Engineer: The target is BolA-like protein 3: MSTSCTCIGCISPLQRCLSTQTDGEVRIAKVLREKFPSASSLKVTDISGGCGAMYEIHIESSEFQGKKTVQQHQLVNQALKEEIQGMHGLRIFTGVPNQ

The starting design is a 94-residue minibinder: QDEDEKRKYVFVPLEDGKLDIINVKGLTKKEFKEKLKEFFKIMPPPVKDDKEFEENMKEYIKEEEDEENKEIIKENLKEVVEAFKEYLKEKKNQ

Folding the sequences together gives this model.
Amino acid sequence: MSTSCTCIGCISPLQRCLSTQTDGEVRIAKVLREKFPSASSLKVTDISGGCGAMYEIHIESSEFQGKKTVQQHQLVNQALKEEIQGMHGLRIFTGVPNQ
Amino acid sequence: QDEDEKRKYVFVPLEDGKLDIINVKGLTKKEFKEKLKEFFKIMPPPVKDDKEFEENMKEYIKEEEDEENKEIIKENLKEVVEAFKEYLKEKKNQ
């Protein structure tokens, strides 16, 4: 009759599930990691409350070095061309890693 | 082939290596403006006013090398800027 002690808090798991990455965030991050395997920083955040409608993406990769901002954005846009079709929109932050 | 892919998206370049991409697929002009205003409410561009916003858009166009793409982006520029102006007016009327 003491099985309730094996859970961390009796009913608290719902809040922890809400704090984990969404399926959309995981899928987008996987695509970006495959396209930019040398990325030094990669973060994907669903900013639409988990609905998958809007994302904020931070990516730093040495592949961006020496490229104009438009060219950096084009690389990310092409990498996500399939995924963007299902979104309302996104914000992309591109950068070159510190040496 | 259905080749209207270029008009599915609006690109809003921002400072510091940032770009907004907004999906406008299949929208009428009225829906286009409303969707842009909803987007700006959620993700406000970090600019002082509509003039700075337009200048950022024009710089992005200068870097585009394909003349057809420039023309398409320029065509959207007027409506995108108008949507941002309306967003600012609605924000100030609060």

How does it sit?

Analyst: Its second strand pairs with a target strand, binder Leu19 and Ile21 making backbone hydrogen bonds to target Ile92 and Leu90. Binder Phe39, Ile42 and Met43 gather around target Met54, while the third helix rests against target Val70. All structures and binding effects here are computed predictions, not laboratory measurements.

Engineer: With that as the reference, what do p.Leu19Phe, p.Asp20Leu, p.Asn23Asp and p.Glu63Arg do?

Analyst: The calculation strongly disfavors them, and the binder cannot be placed reliably. In the reference, Asp20 forms a salt bridge with target Arg91, and Asn23 hydrogen bonds to the target backbone. Leucine lacks the charge and aspartate the amide donor, though no single change can be blamed.

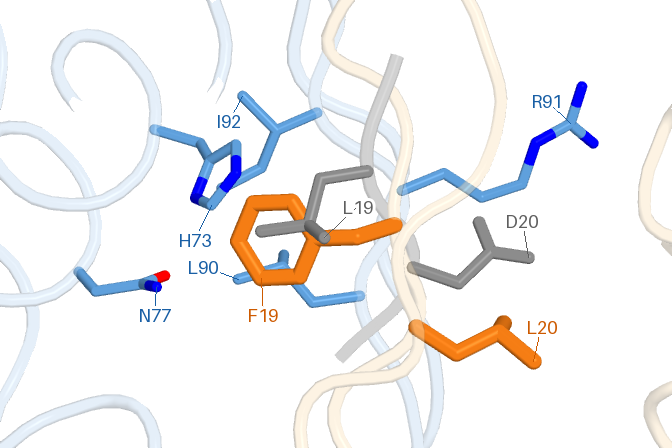
The changes p.Leu19Phe and p.Asp20Leu, with old side chains gray, new ones orange, and target residues including His73, Arg91 and Ile92 blue. Dashes in these pictures mark polar contacts in a single prediction; only those that persist from model to model count as bonds in the text.

Engineer: What about p.Leu19Pro with p.Pro45Gly?

Analyst: This is expected to be a much weaker binder, with no dependable placement. Proline lacks the backbone hydrogen used in strand pairing, so it probably disrupts the link to target Ile92. Glycine may also loosen the binder loop near target Arg91.

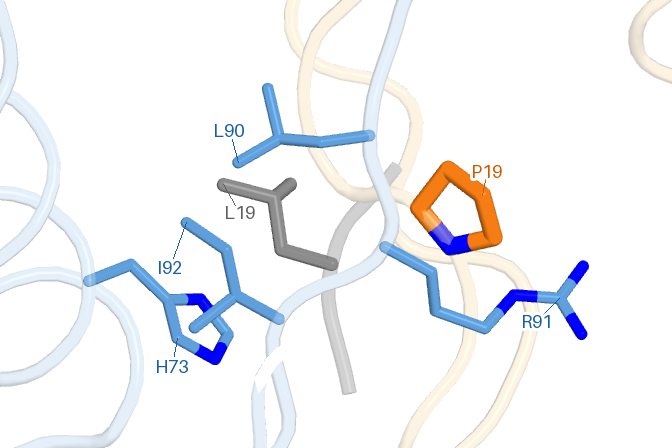
The change p.Leu19Pro, overlaid on the reference pose beside target His73 and Ile92.

Engineer: And p.Lys8Arg with p.Glu63Met, both in helices?

Analyst: The modelled interface deteriorates. Binder Glu63 rests against target Val70, which methionine only grazes, and Arg8 loses lysine's faint contact with target Gln85. The backbone pairing of binder Gly17 with target Thr94 also disappears, which may contribute.

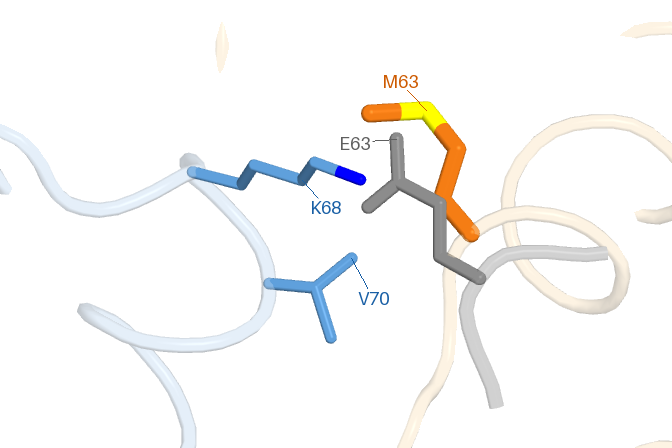
The change p.Glu63Met near target Lys68 and Val70.

Engineer: How do p.Ile22Thr and p.Phe39Glu fare?

Analyst: They are expected to reduce affinity sharply, and no credible complex emerges. Binder Phe39 lies against target Met54 and Gly89, where burying a charge would probably be costly. Binder Ile22 only brushes the target, but its replacement could matter too.

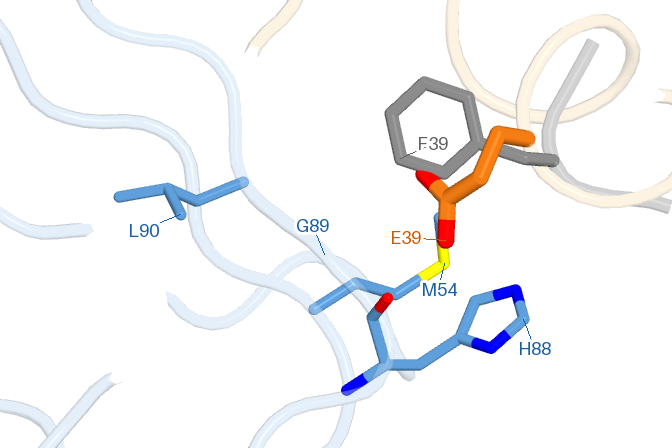
The change p.Phe39Glu, overlaid on the reference pose beside target Met54 and Gly89.

Engineer: What comes of p.Val12Ile, p.Asp16Asn, p.Val47Ile and p.Glu63Asp?

Analyst: The modelled interface improves, and this design becomes the reference. The shorter Asp63 shifts from target Val70 to Lys68, a plausible charge match. Binder Asn16 grazes target Phe93, and neither new isoleucine makes lasting contact. Elsewhere, binder Leu19 takes over from Ile21 against target Ile92, and binder Tyr60 reaches target His73. The credit belongs to the set.

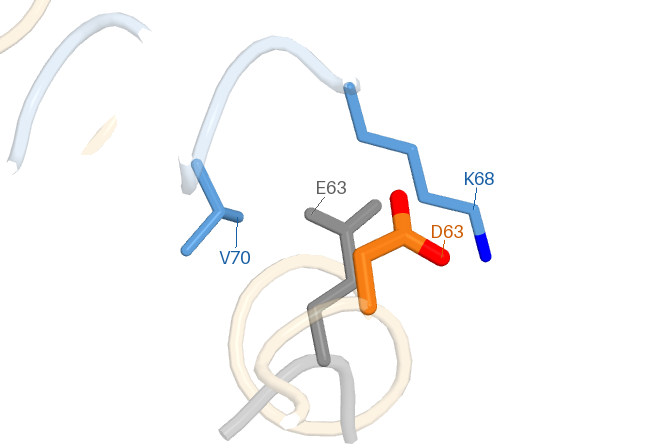
The change p.Glu63Asp near target Lys68 and Val70.

Engineer: What about p.Leu19Asp, p.Asp20Glu, p.Met43Trp and p.Glu64Val?

Analyst: They are heavily disfavored by the calculation, leaving the binding position uncertain. Aspartate puts a charge where leucine nestles against target His73 and Ile92. Tryptophan may also be too bulky for methionine's place among target Ile47, Met54 and Arg91.

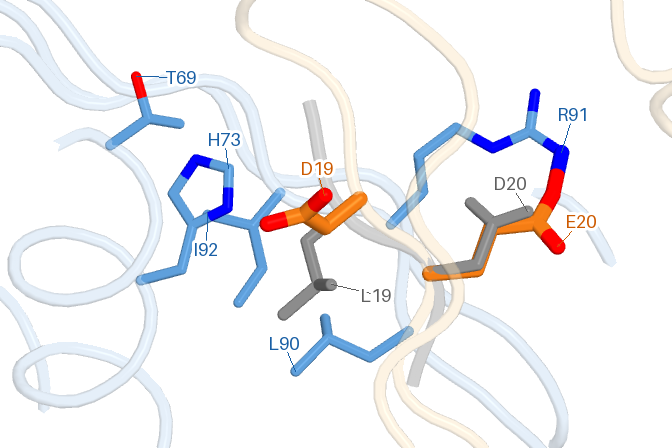
The changes p.Leu19Asp and p.Asp20Glu near target His73, Arg91 and Ile92.

Engineer: And p.Leu27Met in a loop, with p.Ile42Phe in the second helix?

Analyst: These are expected to enhance affinity, and both join the reference. Isoleucine contacts target Met54, whereas phenylalanine spans Met54 and Ile47, apparently covering more of this hydrophobic patch. Binder Met27 has no persistent target contact, so the ring is the likelier explanation, though it is not isolated.

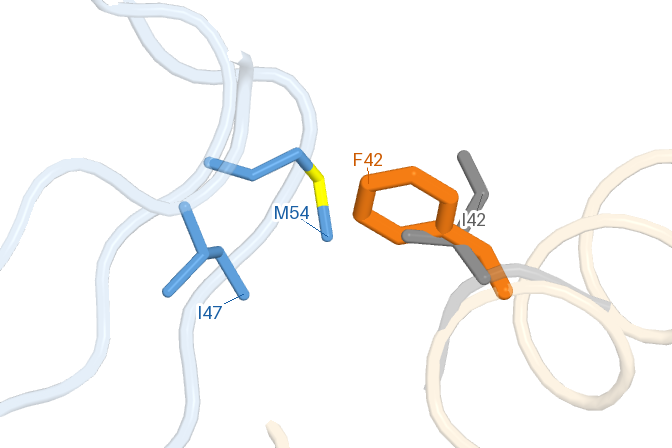
The change p.Ile42Phe beside target Ile47 and Met54.

Engineer: How about p.Glu5Lys and p.Phe42His?

Analyst: The result is expected to be a weaker binder. The smaller, more polar histidine loses target Ile47 and only skims Met54. In the first helix, Lys5 also gives up glutamate's hydrogen bond to target Gln85, so either loss could matter.

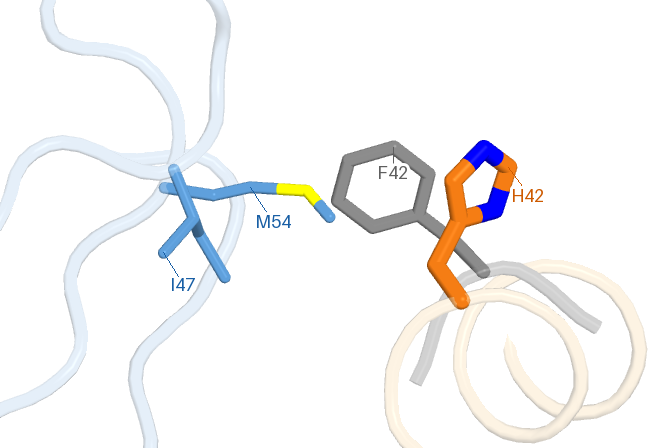
The change p.Phe42His beside target Ile47 and Met54.

Engineer: What do p.Lys35Phe and p.Phe42Trp give?

Analyst: The modelled interface deteriorates greatly. Binder Phe35 makes fuller contact with target His88, but Trp42 loses target Ile47 while keeping Met54, and binder Ile21 replaces Leu19 against target Ile92. The larger rings may shift how the binder sits, although the contacts hardly explain so large a drop.

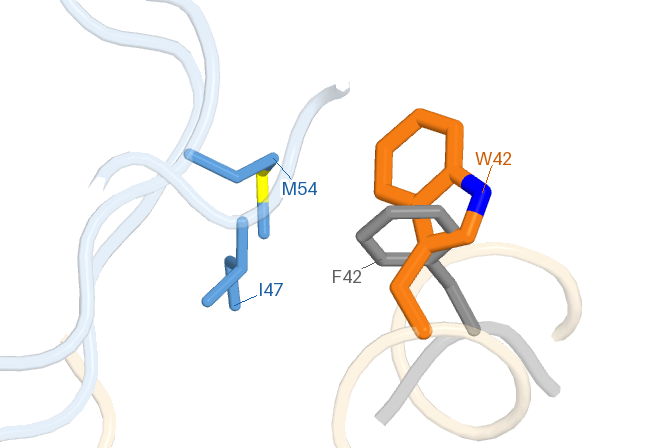
The change p.Phe42Trp beside target Ile47 and Met54.

Engineer: And p.Phe11Tyr with p.Leu19Ser, on the strands?

Analyst: They are expected to reduce affinity substantially. Binder Tyr11 meets target His73, and Ser19 hydrogen bonds to that histidine while keeping the strand pairing. However, serine loses the side-chain contact with target Ile92, and binder Tyr60 no longer leans on target His73. New hydrogen bonds seem a poor exchange for that packing.

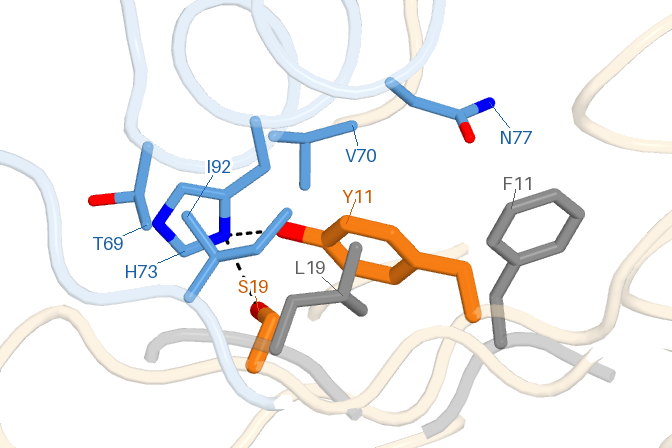
The changes p.Leu19Ser and p.Phe11Tyr near target His73, Asn77 and Ile92.

Engineer: What happens with p.Tyr9His and p.Ile21Val?

Analyst: The calculation disfavors them. Binder Val21 keeps its pairing and contact with target Leu90 but no longer reaches Asn77 or Ile84. Binder His9 retains target Ile84 and loses Gln85. Both side chains are smaller, which probably leaves this surface less well covered.

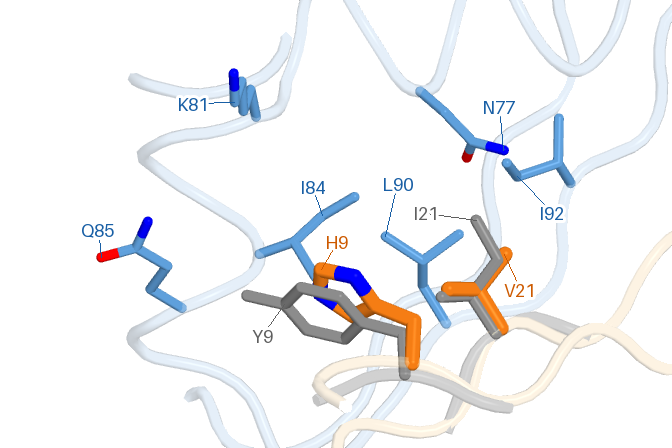
The changes p.Ile21Val and p.Tyr9His near target Asn77, Ile84, Gln85 and Leu90.

Engineer: How do p.Gly17Ser and p.Leu19Tyr compare with the reference?

Analyst: This design is expected to be a weaker binder. Tyrosine keeps leucine's contacts and adds hydrogen bonds to target Asn77 and the His73 backbone, while serine adds one to the backbone of target Thr94. The contacts do not explain the outcome, though crowding or strain in the former glycine's loop is possible.

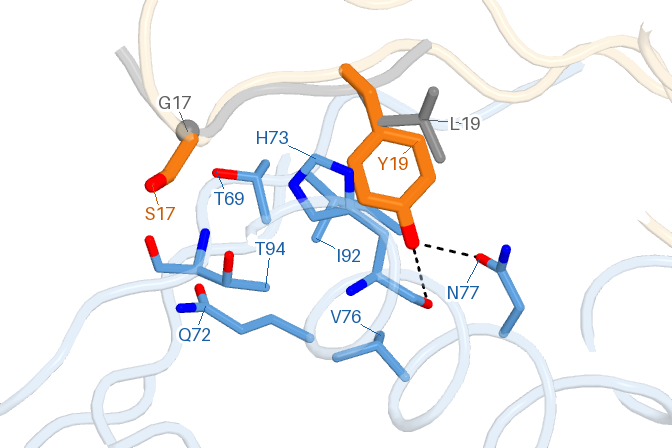
The changes p.Leu19Tyr and p.Gly17Ser near target His73, Asn77, Ile92 and Thr94.

Engineer: What about p.Glu5His, p.Leu19Met, p.Lys35Thr and p.Tyr60Asn?

Analyst: The calculation strongly disfavors the set and finds no trustworthy arrangement. Binder Tyr60 covers target Val70 and His73 and hydrogen bonds to the latter, a role asparagine is probably too small to fill. With so much altered, methionine at binder position 19 cannot be judged alone.

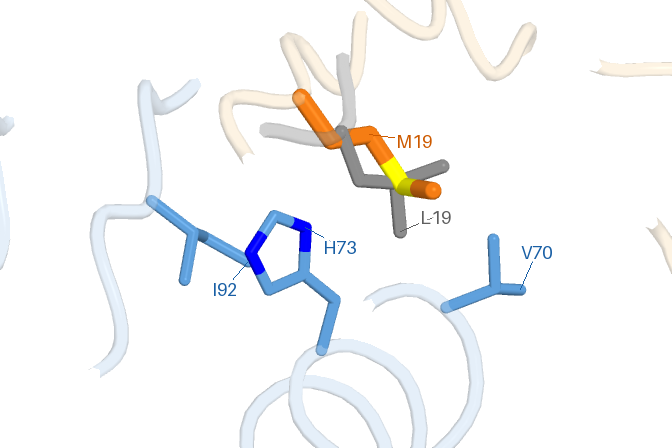
The change p.Leu19Met near target Val70, His73 and Ile92.

Engineer: And p.Gln1Ser with p.Glu15Lys?

Analyst: The calculation favors this design, making it the reference. Neither position, at the binder's terminus or on its first strand, has lasting target contact before or after. The backbone of binder Asp63 gains a hydrogen bond to target Gln71, but any link to the changes is indirect and unexplained.

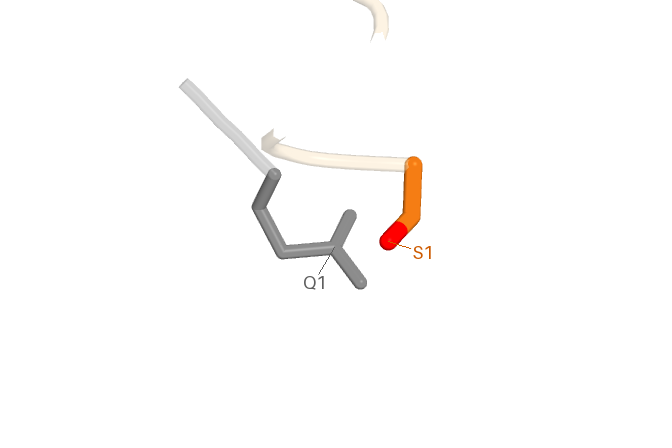
The change p.Gln1Ser, with the old binder overlaid on the new pose and no target residue near enough to draw.

Engineer: What do p.Lys18Gln and p.Glu64Leu do?

Analyst: The modelled interface deteriorates markedly. Binder Gln18 keeps target Phe93 and adds Arg91, while binder Leu64 stays against target Val70. Elsewhere, binder Leu14, Leu19 and Phe39 lose their packing against target Arg91, Ile92 and Gly89 respectively, suggesting a looser fit along the target strand.

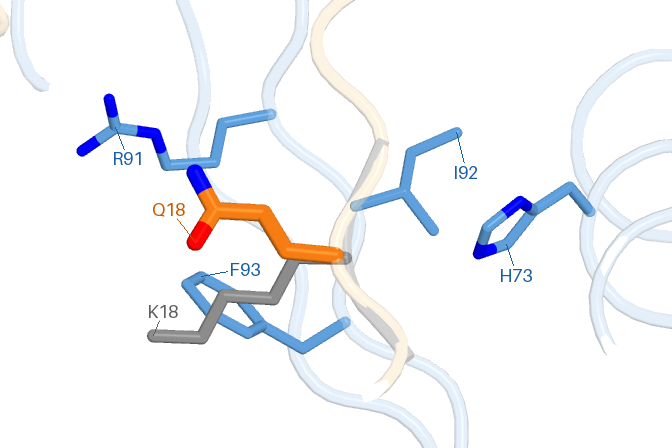
The change p.Lys18Gln near target Arg91 and Phe93.

Engineer: How about p.Phe11Glu, p.Gly17Ala, p.Lys18Leu and p.Leu19Glu?

Analyst: Together they are expected to reduce affinity greatly, and the binder's placement is unresolved. Glutamate at binder position 19 would face the hydrophobic target Ile92, a likely mismatch. Alanine might also disturb the loop that pairs with target Thr94.

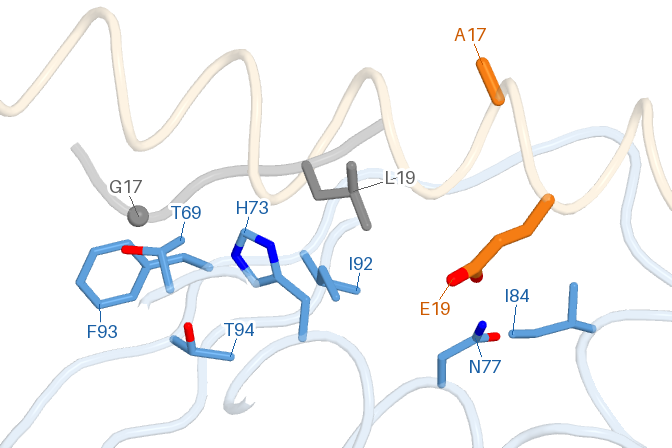
The changes p.Leu19Glu and p.Gly17Ala, overlaid on the reference pose near target His73, Ile92 and Thr94.

Engineer: Which design is best overall?

Analyst: The one carrying p.Gln1Ser, p.Val12Ile, p.Glu15Lys, p.Asp16Asn, p.Leu27Met, p.Ile42Phe, p.Val47Ile and p.Glu63Asp. It is expected to be a much stronger binder than the start, and its interface is confidently predicted.

Its sequence is: SDEDEKRKYVFIPLKNGKLDIINVKGMTKKEFKEKLKEFFKFMPPPIKDDKEFEENMKEYIKDEEDEENKEIIKENLKEVVEAFKEYLKEKKNQ

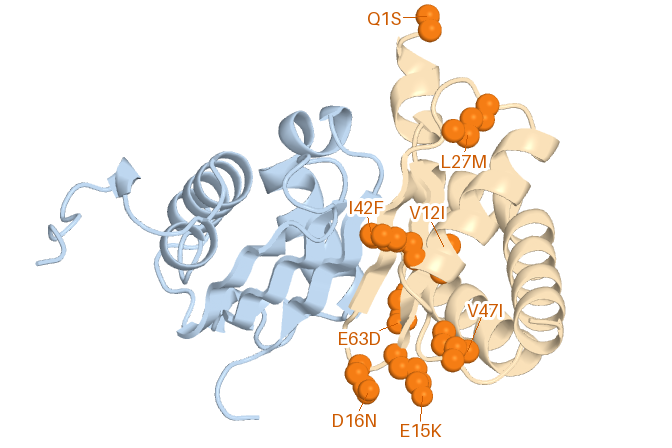
The whole final complex, with the target pale blue, the binder pale orange and side chains that differ from the start as orange spheres.

Engineer: What does this target want from a binder?

Analyst: The predictions favor backbone pairing along target His88 to Thr94, supplied by binder Gly17, Leu19, Ile21 and Asn23. Binder positions 19 and 21 suit aliphatic side chains, with leucine against target His73 and Ile92 and isoleucine against target Ile84 and Leu90. Alongside them, binder Lys18 covers target Phe93, Asp20 pairs with target Arg91, and the Asn23 amide bonds to the target backbone.

Around target Ile47 and Met54, they favor hydrophobic cover from binder Phe39, Phe42 and Met43. On the target helix, they favor the ring of binder Tyr60 against Val70 and His73, with the short, acidic binder Asp63 forming a salt bridge to nearby target Lys68.

They disfavor designs that put proline in the pairing strand, bring charge onto hydrophobic patches, shrink the packing side chains, or swap binder Phe42 for histidine or tryptophan. Every design replacing binder Leu19 fares worse, although each carries other changes too. The predictions favor keeping that close fit over adding hydrogen bonds.